# What a Strand-and-Helix Minibinder Needs Against a Fungal MAP Kinase Sequence

A phenylalanine marks the end of an open strand edge on this target, with a glycine right behind it. It is a large aromatic surface that a binder can cover, and the strand leading up to it offers its backbone for pairing. The target is annotated as a mitogen-activated protein kinase from Mucoromycota, and the sequence may be only one domain of it.

Target sequence: MSSMSVQDAVETLSFPYYDQGLKAVAISDRDGVTLVKCLSSTASPSILEQVLPTTFAVANAQASKLGLKKNKSIVSIFGLHQVVQLDQSPLIITMVANAHANTGALLDLGNALKEITQVIVNAMQKQQAGNGGVV

Starting minibinder: SLEEEVIEALREARGILFEFESDGKRYILELFARYDDGTDRLIVRLYEVDPSDDPDFDDAPREQIYEPDPPPDETFQEFLEAVLDLMVPVRDA

Predicted structure:
Amino acid sequence: MSSMSVQDAVETLSFPYYDQGLKAVAISDRDGVTLVKCLSSTASPSILEQVLPTTFAVANAQASKLGLKKNKSIVSIFGLHQVVQLDQSPLIITMVANAHANTGALLDLGNALKEITQVIVNAMQKQQAGNGGVV
Amino acid sequence: SLEEEVIEALREARGILFEFESDGKRYILELFARYDDGTDRLIVRLYEVDPSDDPDFDDAPREQIYEPDPPPDETFQEFLEAVLDLMVPVRDA
Repeated sequence: MSSMSVQDAVETLSFPYYDQGLKAVAISDRDGVTLVKCLSSTASPSILEQVLPTTFAVANAQASKLGLKKNKSIVSIFGLHQVVQLDQSPLIITMVANAHANTGALLDLGNALKEITQVIVNAMQKQQAGNGGVV
Repeated sequence: SLEEEVIEALREARGILFEFESDGKRYILELFARYDDGTDRLIVRLYEVDPSDDPDFDDAPREQIYEPDPPPDETFQEFLEAVLDLMVPVRDA
């Protein structure tokens, strides 16, 4: 019996952080295709636009050319919210939260989500290789 | 100018931090706008953070105020273009 989908796993991990200011979590590829999306009950659906991961992908690539090795994350803090984005190539984790939410806590959540990104990547690779035999 | 556009976008931001990891060391590149003597300036700080999780580690930036140097090489210019593009959707998120 499958005990939990990837969607359920992300929702479960993210849920305790909504009281800490988290508004939304998404896992996407670098073209902006959303694979998982979780919103707090008070967040606008528009808070996680596909442009967030695509602009991150470009900024992440350009930052990695500066001679400081690979850029791993970008934290953008504005007056009302912050956006924390993590490179998990080939995937991107995007979290949106209140500006005053604890950034370290958001990074801890991102760390926990890395295992789920690996599950997604493994499933994508397995589906491509095995699914071709069925269809 | 590109620098002026980045500064304008950063006026509503407290900052943008880029984390890098290399050879067991962690680096933070921080970008923000600072009003200085009647003019907004783009501040670029680079500092190393000890990845050992030392709770007494001093995270105070070793400030290196980046002034756009002539000519900005294409790599840095492309980086600033990407930062500008990133900031618009992030600001509006």

The phenylalanine is Phe78 of the target. The strand running up to it, from Lys70, pairs with the binder's first strand, residues 14 to 22. Beside that strand, a target helix (Val51 to Leu66) meets the binder's second helix, roughly residues 75 to 91. No structure or outcome here was measured: models built each interface, and the effect on binding was predicted by scoring them.

Each variant below is made from the baseline, the best design so far. Its mutations are kept only if it replaces that baseline.

## F20Y and E21D

Problem: Phe20 and Glu21 are neighbors near the end of the binder's first strand. F20Y adds a hydroxyl to the ring, and E21D shortens an acid. Does the pair help?

Solution: The variant is less likely to bind, by the model, and the baseline stays. Phe20 lies against the target's Ala63, Leu68, Lys70 and Asn71. Tyr20 keeps these, adds Lys69, and its side chain hydrogen-bonds to the backbone of Ala63. Asp21 rests on Lys72, which Glu21 only grazed. The losses are distant: Val90's backbone hydrogen bond to His81 and Arg91's contact with Phe78. The local contacts do not explain the result.

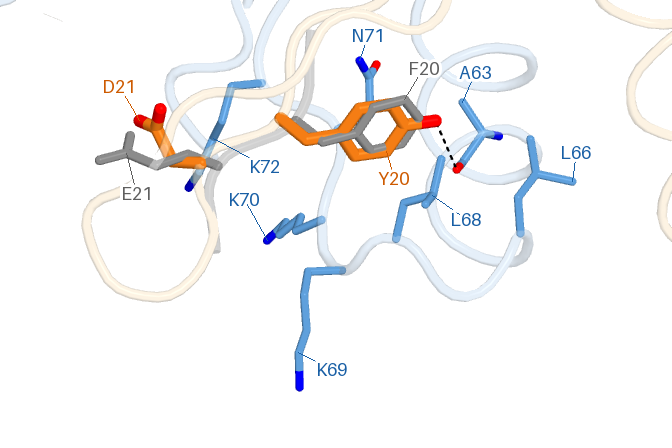
F20Y and E21D near target residues Ala63, Leu68, Asn71 and Lys72, with old side chains gray, new ones orange and the target blue. Each close-up shows one of several predicted models, with close polar atoms joined by dashes; the description keeps to bonds found in a majority of the models.

## L17Y and E78A

Problem: Leu17 is mid-strand, and Glu78 is on the second helix. L17Y brings in a larger aromatic side chain, while E78A removes a charge. What does the model make of the two together?

Solution: It sees almost no difference: the variant is about as likely to bind, and the baseline stays. Residue 17 keeps its backbone pairing with the target's Val75, and Tyr17 also covers Val75 and Ile77. Residue 78 has only a marginal contact with Gln62 before and after. The added aromatic surface suits two aliphatic neighbors, but it brings no predicted gain in this pairing.

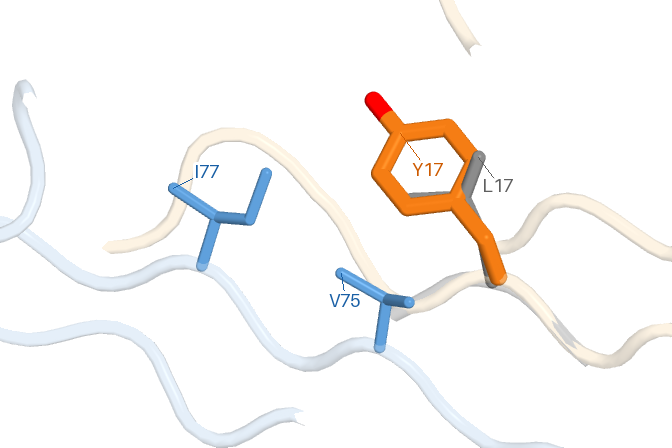
L17Y beside target residues Val75 and Ile77.

## V90L and A93S

Problem: Val90 is near the end of the second helix, and Ala93 is the last residue of the chain. V90L enlarges one apolar side chain, and A93S makes the other polar. Is either change welcome?

Solution: Together they make the variant less likely to bind, by the model, so neither is kept. Leu90 still covers the target's Phe78 and Val83, but the backbone hydrogen bond from residue 90 to His81 is gone. Ser93 trades light contacts with Ile47, Leu52, His81 and Val83 for a slight one with Gln50. Glu12 also loses its backbone pairing with Gly79. A bulkier side chain may disturb this tight corner, though the two mutations are not separated.

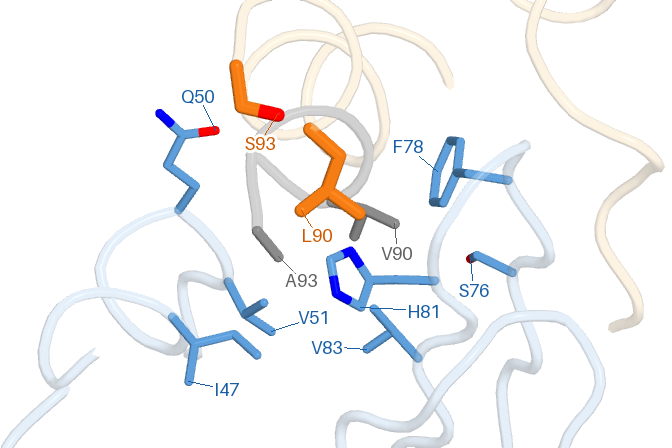
V90L and A93S near target residues Ile47, Gln50, Phe78, His81 and Val83.

## A13E, R14L, P89K and A93L

Problem: Two mutations fall where the first strand begins, A13E and R14L. Two fall toward the chain's end, P89K and A93L. Can the interface absorb all four?

Solution: It is much less likely to bind, by the model, and the baseline stands. Arg14 pairs with the target's Ile77 through its backbone and also lies against it; Leu14 has no steady contact at all. Glu13 still meets Phe78, and Lys89 still meets Val51 and Thr55. Leu93 gains firmer contact with Ile47, Leu52 and His81. The lost strand pairing at residue 14 is a plausible cause, but four mutations came together.

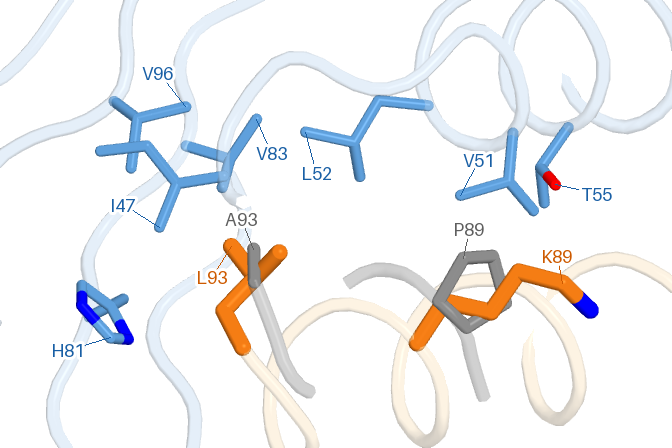
P89K and A93L near target residues Ile47, Val51, Leu52, Thr55 and His81.

## L46F and E78T

Problem: Leu46 is on the binder's third strand, and Glu78 is on the second helix. L46F swaps an aliphatic side chain for an aromatic one, and E78T replaces an acid with a small polar residue. Do they improve the fit?

Solution: The model rates this variant less likely to bind, and the baseline is unchanged. Phe46 rests on the target's Leu68 just as Leu46 did, and Thr78 touches Gln62 more firmly than Glu78. Elsewhere, Glu21 gains a backbone pairing with Lys70, while Val90 loses its hydrogen bond to His81 and Arg91 leaves Phe78. The contacts at the mutated positions do not account for the drop.

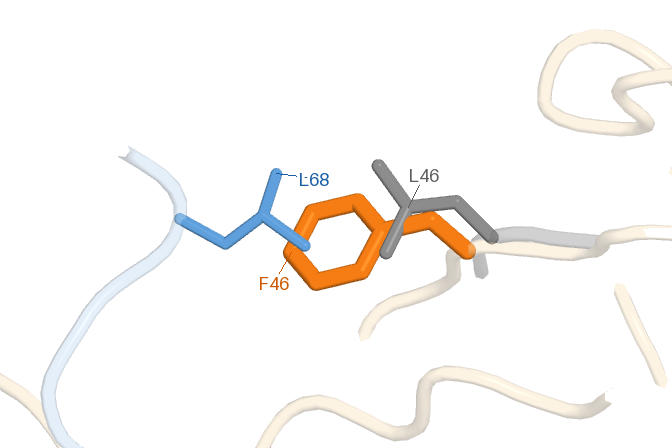
L46F beside target residue Leu68.

## E19P and L86H

Problem: Glu19 is in the middle of the pairing strand, and Leu86 faces the target from the second helix. E19P puts proline into the strand, and L86H puts a polar ring on the helix. How much does this matter?

Solution: A great deal: the variant is much less likely to bind, by the model, and is dropped. Glu19 makes backbone hydrogen bonds with the target's Asn71, Lys72 and Ser73, plus a side-chain bond to Ser73. Leu86 covers Thr55, Ala59 and Ile74. The variant's modelled placement is too uncertain for its new contacts to be read. Proline is a poor fit for a paired strand, which may be the reason, but L86H is not tested alone.

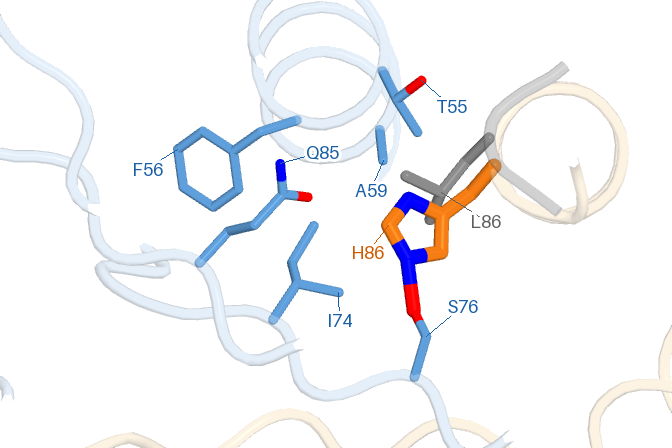
L86H near target residues Thr55, Phe56, Ala59, Ile74 and Gln85.

## I16V and F79Y

Problem: Ile16 is on the first strand and Phe79 on the second helix. I16V removes one carbon, and F79Y adds one hydroxyl. Are such small changes harmless?

Solution: Not according to the model, which finds the variant much less likely to bind; the baseline remains. Ile16 rests on the target's Ser76, and Phe79 covers Gln62, Ala63 and Leu66. The variant is not placed reliably enough to say what replaces those contacts, so the cause stays open.

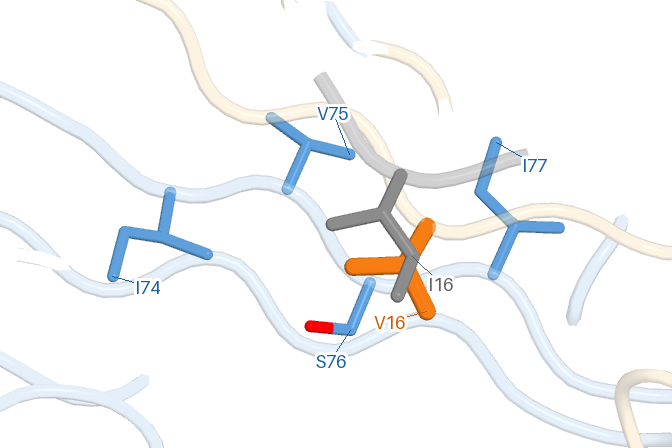
I16V near target residues Ile74, Val75, Ser76 and Ile77.

## L17Y and P55Y

Problem: L17Y returns, now joined by P55Y in a loop that has no steady contact with the target. What does a second tyrosine bring?

Solution: This variant is more likely to bind, by the model, and becomes the new baseline. Tyr17 again keeps the backbone pairing with Val75 and covers Val75 and Ile77. Tyr55 turns an idle loop position into a contact with the target's Thr103 and Leu107. Phe76, Leu86 and Val90 also gain contacts, with Leu66, Phe56 and Leu52. The new aromatic surface at 55 may be what helps, since L17Y beside E78A changed little, but P55Y is not tested alone.

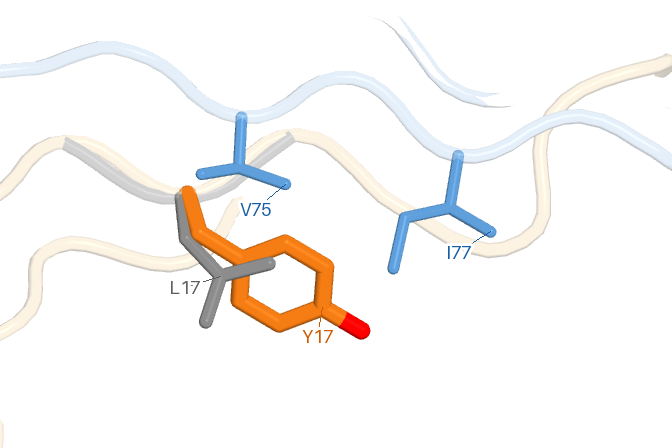
L17Y beside target residues Val75 and Ile77.

## F20M and A82S

Problem: With both tyrosines in the baseline, F20M replaces the strand's aromatic ring with a flexible chain, and A82S adds a hydroxyl on the second helix. Is the ring needed?

Solution: The variant is much less likely to bind, by the model, so Phe20 and Ala82 stay. Met20 keeps the target's Ala63 and Asn71 and picks up Lys69, but loses Leu68 and Lys70. Ser82 touches the same Val58, Ala59 and Gln62 as Ala82. Glu19 also loses its backbone bond to Asn71. Losing the flat aromatic surface may hurt, though A82S could contribute.

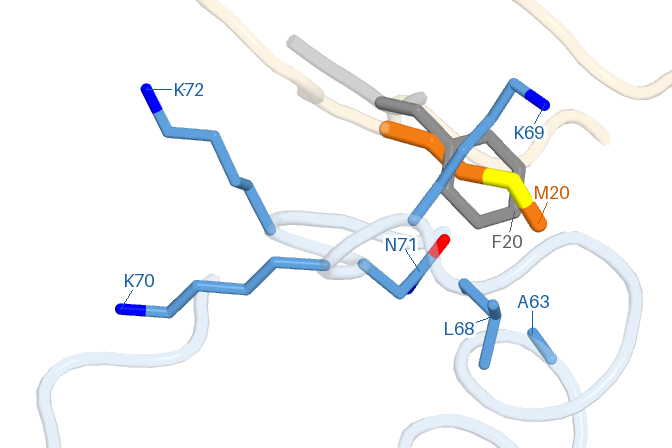
F20M near target residues Ala63, Leu68, Lys69, Lys70 and Asn71.

## E19M and V90D

Problem: E19M takes the charge out of the strand's center, while V90D puts a charge near the end of the second helix. Does the interface accept the exchange?

Solution: By the model it does not, and the variant is much less likely to bind; the baseline holds. Met19 keeps the backbone hydrogen bonds to Asn71, Lys72 and Ser73 but loses the side-chain bond to Ser73, touching Val75 and Leu107 instead. Val90 covers the target's Leu52, Ser76, Phe78 and Val83 and bonds to His81 through its backbone. Asp90 has no steady contact. A charge suits that largely apolar patch badly, a likely part of the loss.

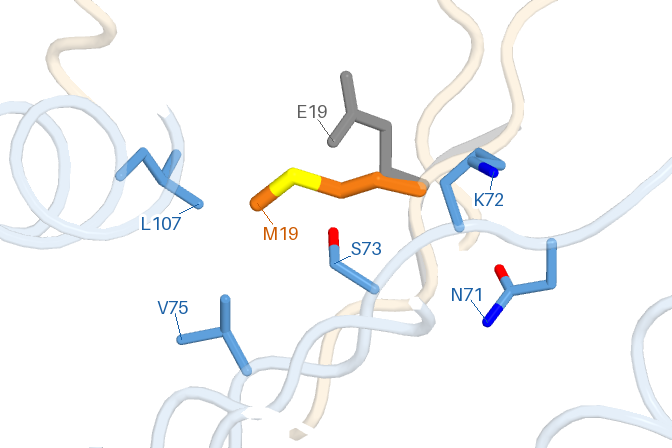
E19M near target residues Asn71, Lys72, Ser73, Val75 and Leu107.

## R14K and D54P

Problem: Residue 14 opens the first strand, and residue 54 is in the loop next to Tyr55. R14K keeps a long, positive side chain, and D54P swaps an acid for a rigid proline. Does so modest a pair register?

Solution: It does: the variant is more likely to bind, by the model, and becomes the baseline. Lys14 keeps both the backbone pairing with the target's Ile77 and the contact with its side chain. Neither Asp54 nor Pro54 has steady contact. Phe76 and Leu86 even lose their contacts with Leu66 and Phe56. The contacts therefore do not show where the gain comes from.

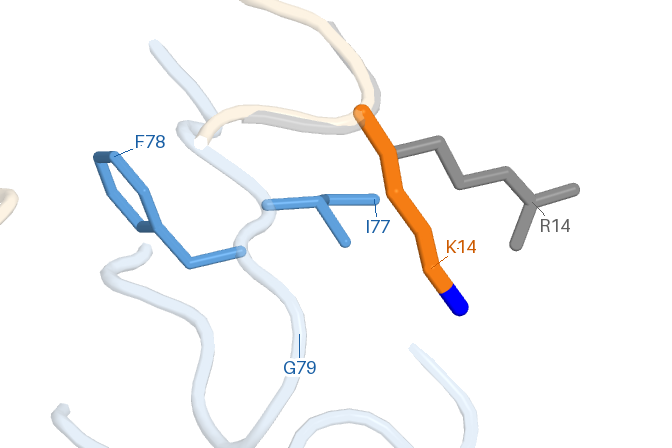
R14K near target residues Ile77, Phe78 and Gly79.

## E78R, L86H, M87A and P89A

Problem: All four mutations are on the second helix. E78R reverses a charge, L86H brings back the polar ring, and M87A and P89A trim side chains. What happens when the helix face is reworked at once?

Solution: The variant is more likely to bind, by the model, and all four mutations enter the baseline. Leu86 covers the target's Thr55, Ala59 and Ile74; His86 instead hydrogen-bonds to Thr55 and Gln85 and lies against Thr55 and Phe56. Ala87 only brushes Phe78, where Met87 covered it. Ala89 keeps Val51 and Thr55 but drops Leu52. Arg78 is as marginal as Glu78. The polar partners found by His86 may help, but no single mutation can claim the gain.

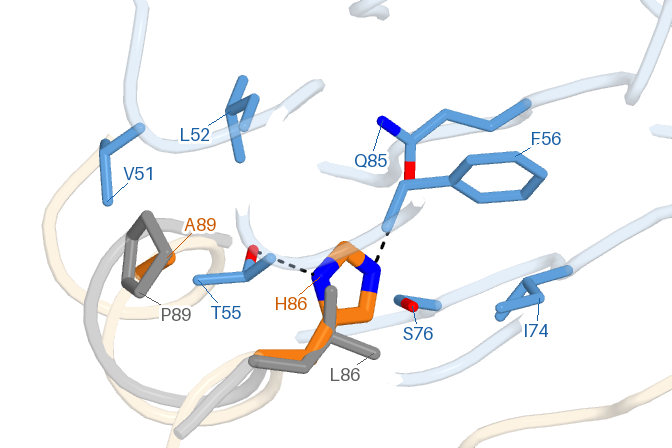
L86H and P89A near target residues Val51, Leu52, Thr55, Phe56 and Gln85.

## F18E, L46E, Y55F and R78E

Problem: F18E and L46E put acids on two strands, Y55F removes a hydroxyl from the loop, and R78E restores the original helix acid. Can the baseline carry them?

Solution: The variant is much less likely to bind, by the model, and the baseline stays. Phe18 covers the target's Ala59, Ala63 and Ile74; Glu18 keeps only Ile74. Leu46 touches Leu68, and Glu46 reaches nothing steadily. Tyr55, which by now hydrogen-bonds to Ser73 and lies against Val75 and Leu107, keeps only Leu107 as Phe55. Residue 78 stays marginal. Acids facing apolar residues are a likely cause, although the four are not separated.

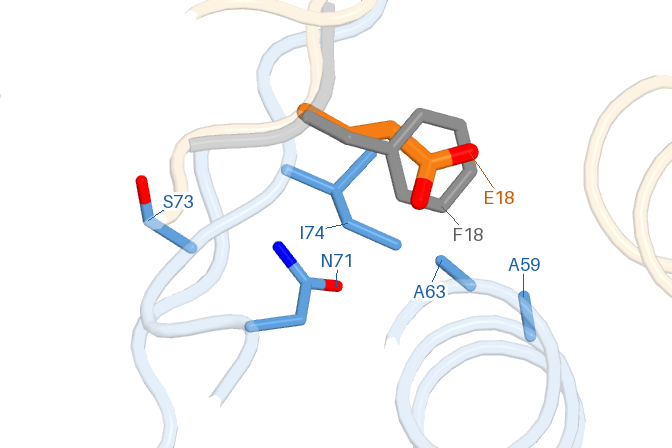
F18E near target residues Ala59, Ala63, Asn71 and Ile74.

## Y55Q and A82L

Problem: Y55Q trades the loop's aromatic ring for a polar chain, and A82L enlarges a small residue on the second helix. Does the model favor the trade?

Solution: It rates the variant less likely to bind, so both are set aside. Gln55 loses the target's Ser73, Val75 and Leu107 and merely grazes Gly104. Leu82 touches the same Val58, Ala59 and Gln62 as Ala82. His86 moves off Thr55 and onto Ile74. The missing ring at 55 is the clearest local loss, but A82L may share the blame.

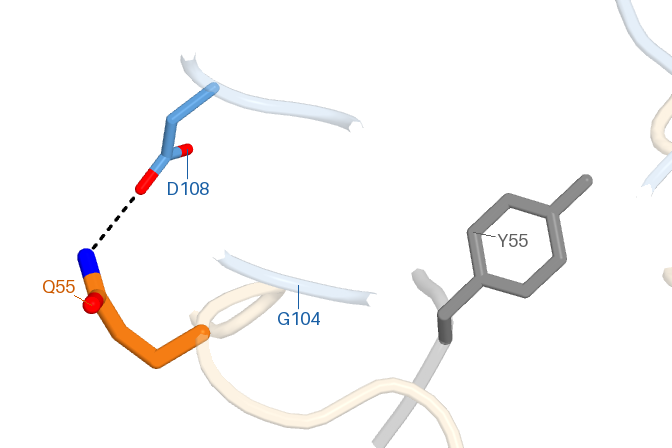
Y55Q near target residues Gly104 and Asp108, with the old binder laid onto the new pose.

## E19D, Y55L, F79A and H86M

Problem: E19D shortens the strand's acid, Y55L and H86M replace polar-edged rings with aliphatic or flexible chains, and F79A removes a ring outright. How much can these positions give up?

Solution: Too much goes, by the model: the variant is much less likely to bind, and the baseline stands. Asp19 keeps the backbone bonds but loses the side-chain bond to Ser73 and the contact with Lys72. Leu55 keeps only Leu107. Ala79 keeps Gln62 but not Ala63 or Leu66. Met86 gives up its hydrogen bonds to Thr55 and Gln85 for contact with Ala59 and Ile74. Every mutated position loses something, so the blame cannot be divided.

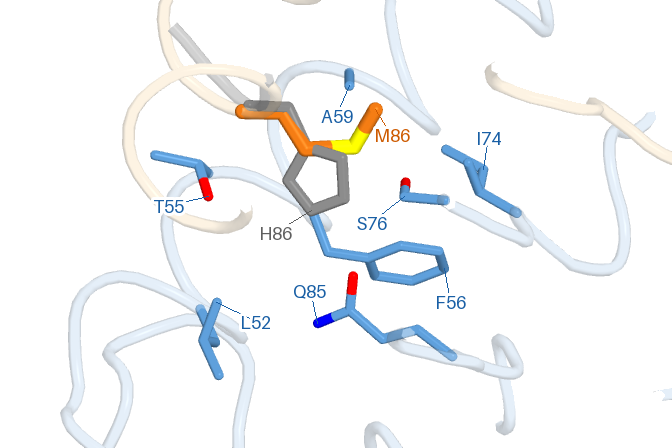
H86M near target residues Thr55, Phe56, Ala59, Ile74 and Gln85.

## F20H and D53V

Problem: F20H keeps a ring on the strand but makes it polar, and D53V places an apolar residue in the loop. Is a polar ring good enough at 20?

Solution: The variant is less likely to bind, by the model, and Phe20 stays. On paper His20 looks richer: it keeps the target's Ala63, Leu68 and Asn71, and its side chain hydrogen-bonds to Asn71 and to the backbone of Lys69. Residue 53 has no steady contact either way, while Tyr55 loses its bond to Ser73. The cost of burying a polar ring may outweigh its new bonds, but D53V is not excluded.

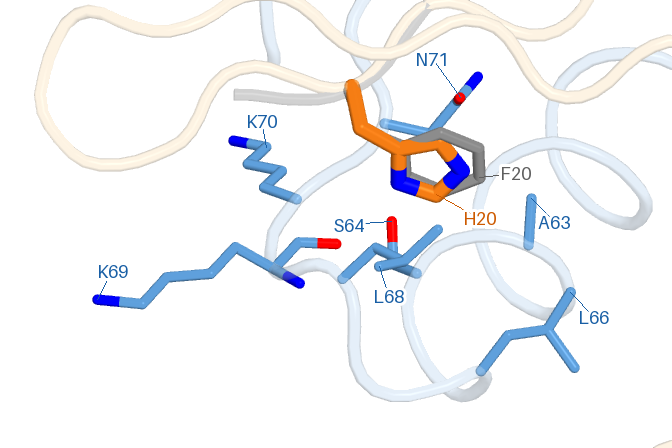
F20H near target residues Ala63, Leu68, Lys69 and Asn71.

## A9Q and E19K

Problem: A9Q lengthens a side chain on the first helix, and E19K reverses the charge at the strand's center. Does the sign of that charge matter?

Solution: The variant is less likely to bind, by the model, and the baseline remains. Lys19 keeps the backbone bonds to Asn71, Lys72 and Ser73 but loses the side-chain bond to Ser73 and the contact with Lys72. Nearby, Glu21 loses its salt bridge with Lys72, and Tyr55 loses Ser73 and Val75. Residue 9 only skims Phe78 in either form. A positive charge near the target's Lys72 is probably unfavorable.

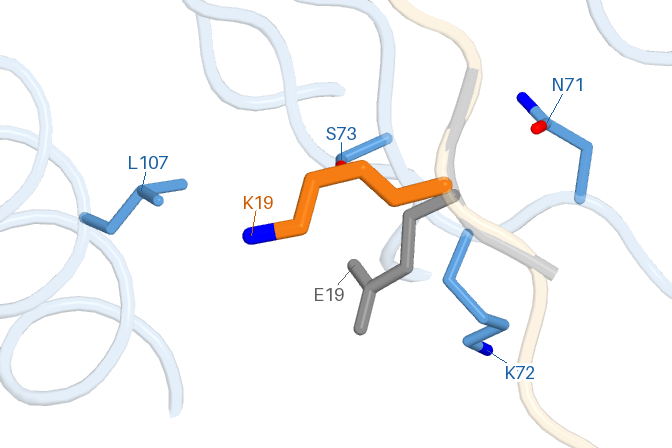
E19K near target residues Asn71, Lys72, Ser73 and Leu107.

## A82F and D85L

Problem: Both mutations enlarge the apolar surface of the second helix: A82F adds a ring, and D85L replaces an acid. Does more grease mean a better predicted interface?

Solution: It makes little odds; the variant is about as likely to bind, by the model, and the baseline is kept. Phe82 touches the same Val58, Ala59 and Gln62 as Ala82, and residue 85 stays at the edge of Thr55. His86 leaves Thr55 for Ala59, Ile74 and Ser76, and Phe18 loses Ala59. These shifts may offset one another.

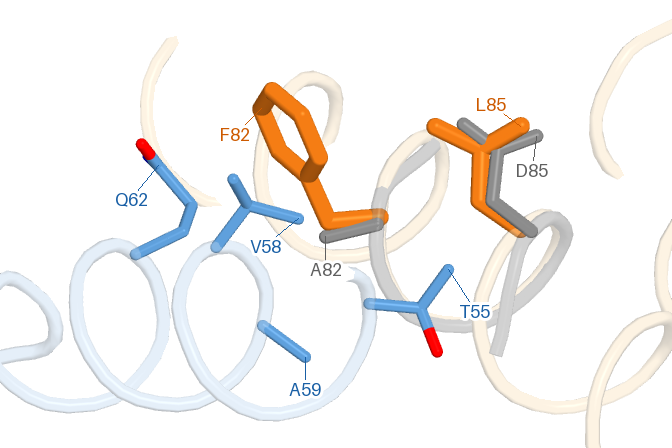
A82F and D85L near target residues Thr55, Val58, Ala59 and Gln62.

## The best design

The overall best is the baseline carrying L17Y, R14K, D54P, P55Y, E78R, L86H, M87A and P89A. By the model it is much more likely to bind than the starting design, and its predicted interface is confident.

Final sequence: SLEEEVIEALREAKGIYFEFESDGKRYILELFARYDDGTDRLIVRLYEVDPSDPYDFDDAPREQIYEPDPPPDETFQRFLEAVLDHAVAVRDA

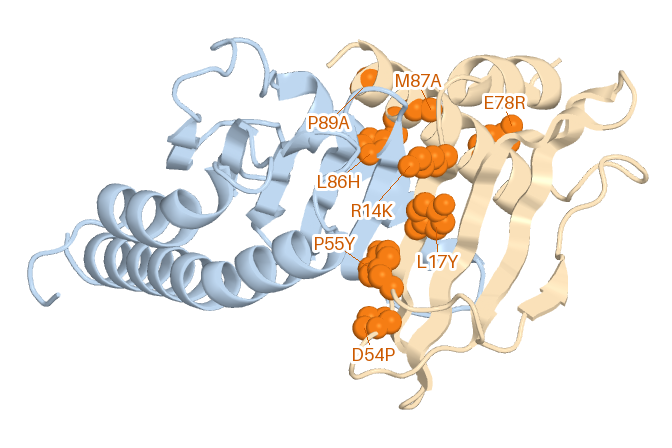
The whole final complex, with the target pale blue, the binder pale orange and the side chains that differ from the start as orange spheres.

## What this target wants from a binder

The predictions favor a strand that pairs with the target from Lys70 to Ile77. Residue 14 does well as a long, positive side chain that keeps its pairing with Ile77; leucine lost it, in a crowded variant. Residue 19 favors glutamate, which reaches Ser73 and sits beside Lys72. Proline, methionine, aspartate and lysine all fared worse there, though always in company.

Around the strand, aromatic side chains carry much of the contact. Phenylalanine is favored at 20 over tyrosine, methionine and histidine, and at 18 over an acid. Tyrosine at 17 is at least tolerated. At 55, tyrosine reaches Ser73, Val75 and Leu107, and variants that replaced it with phenylalanine, glutamine or leucine all did worse. At 46, leucine against Leu68 remains the best choice tried.

On the second helix, the predictions favor phenylalanine at 79 and valine at 90, where an acid lost all steady contact beside Phe78. Histidine at 86 can serve Thr55 and Gln85, but its history is mixed: it appears in a much lower-ranked variant with proline at 19 and in a favored one with three other mutations. Position 82 seems tolerant of size.

What to avoid is an acid facing the apolar patches, proline within the pairing strand, and a positive charge beside Lys72. Extra contacts alone are a poor guide, since several variants gained them and still ranked worse. As most mutations were tried together, these remain leanings of the model, to be tested singly and then at the bench.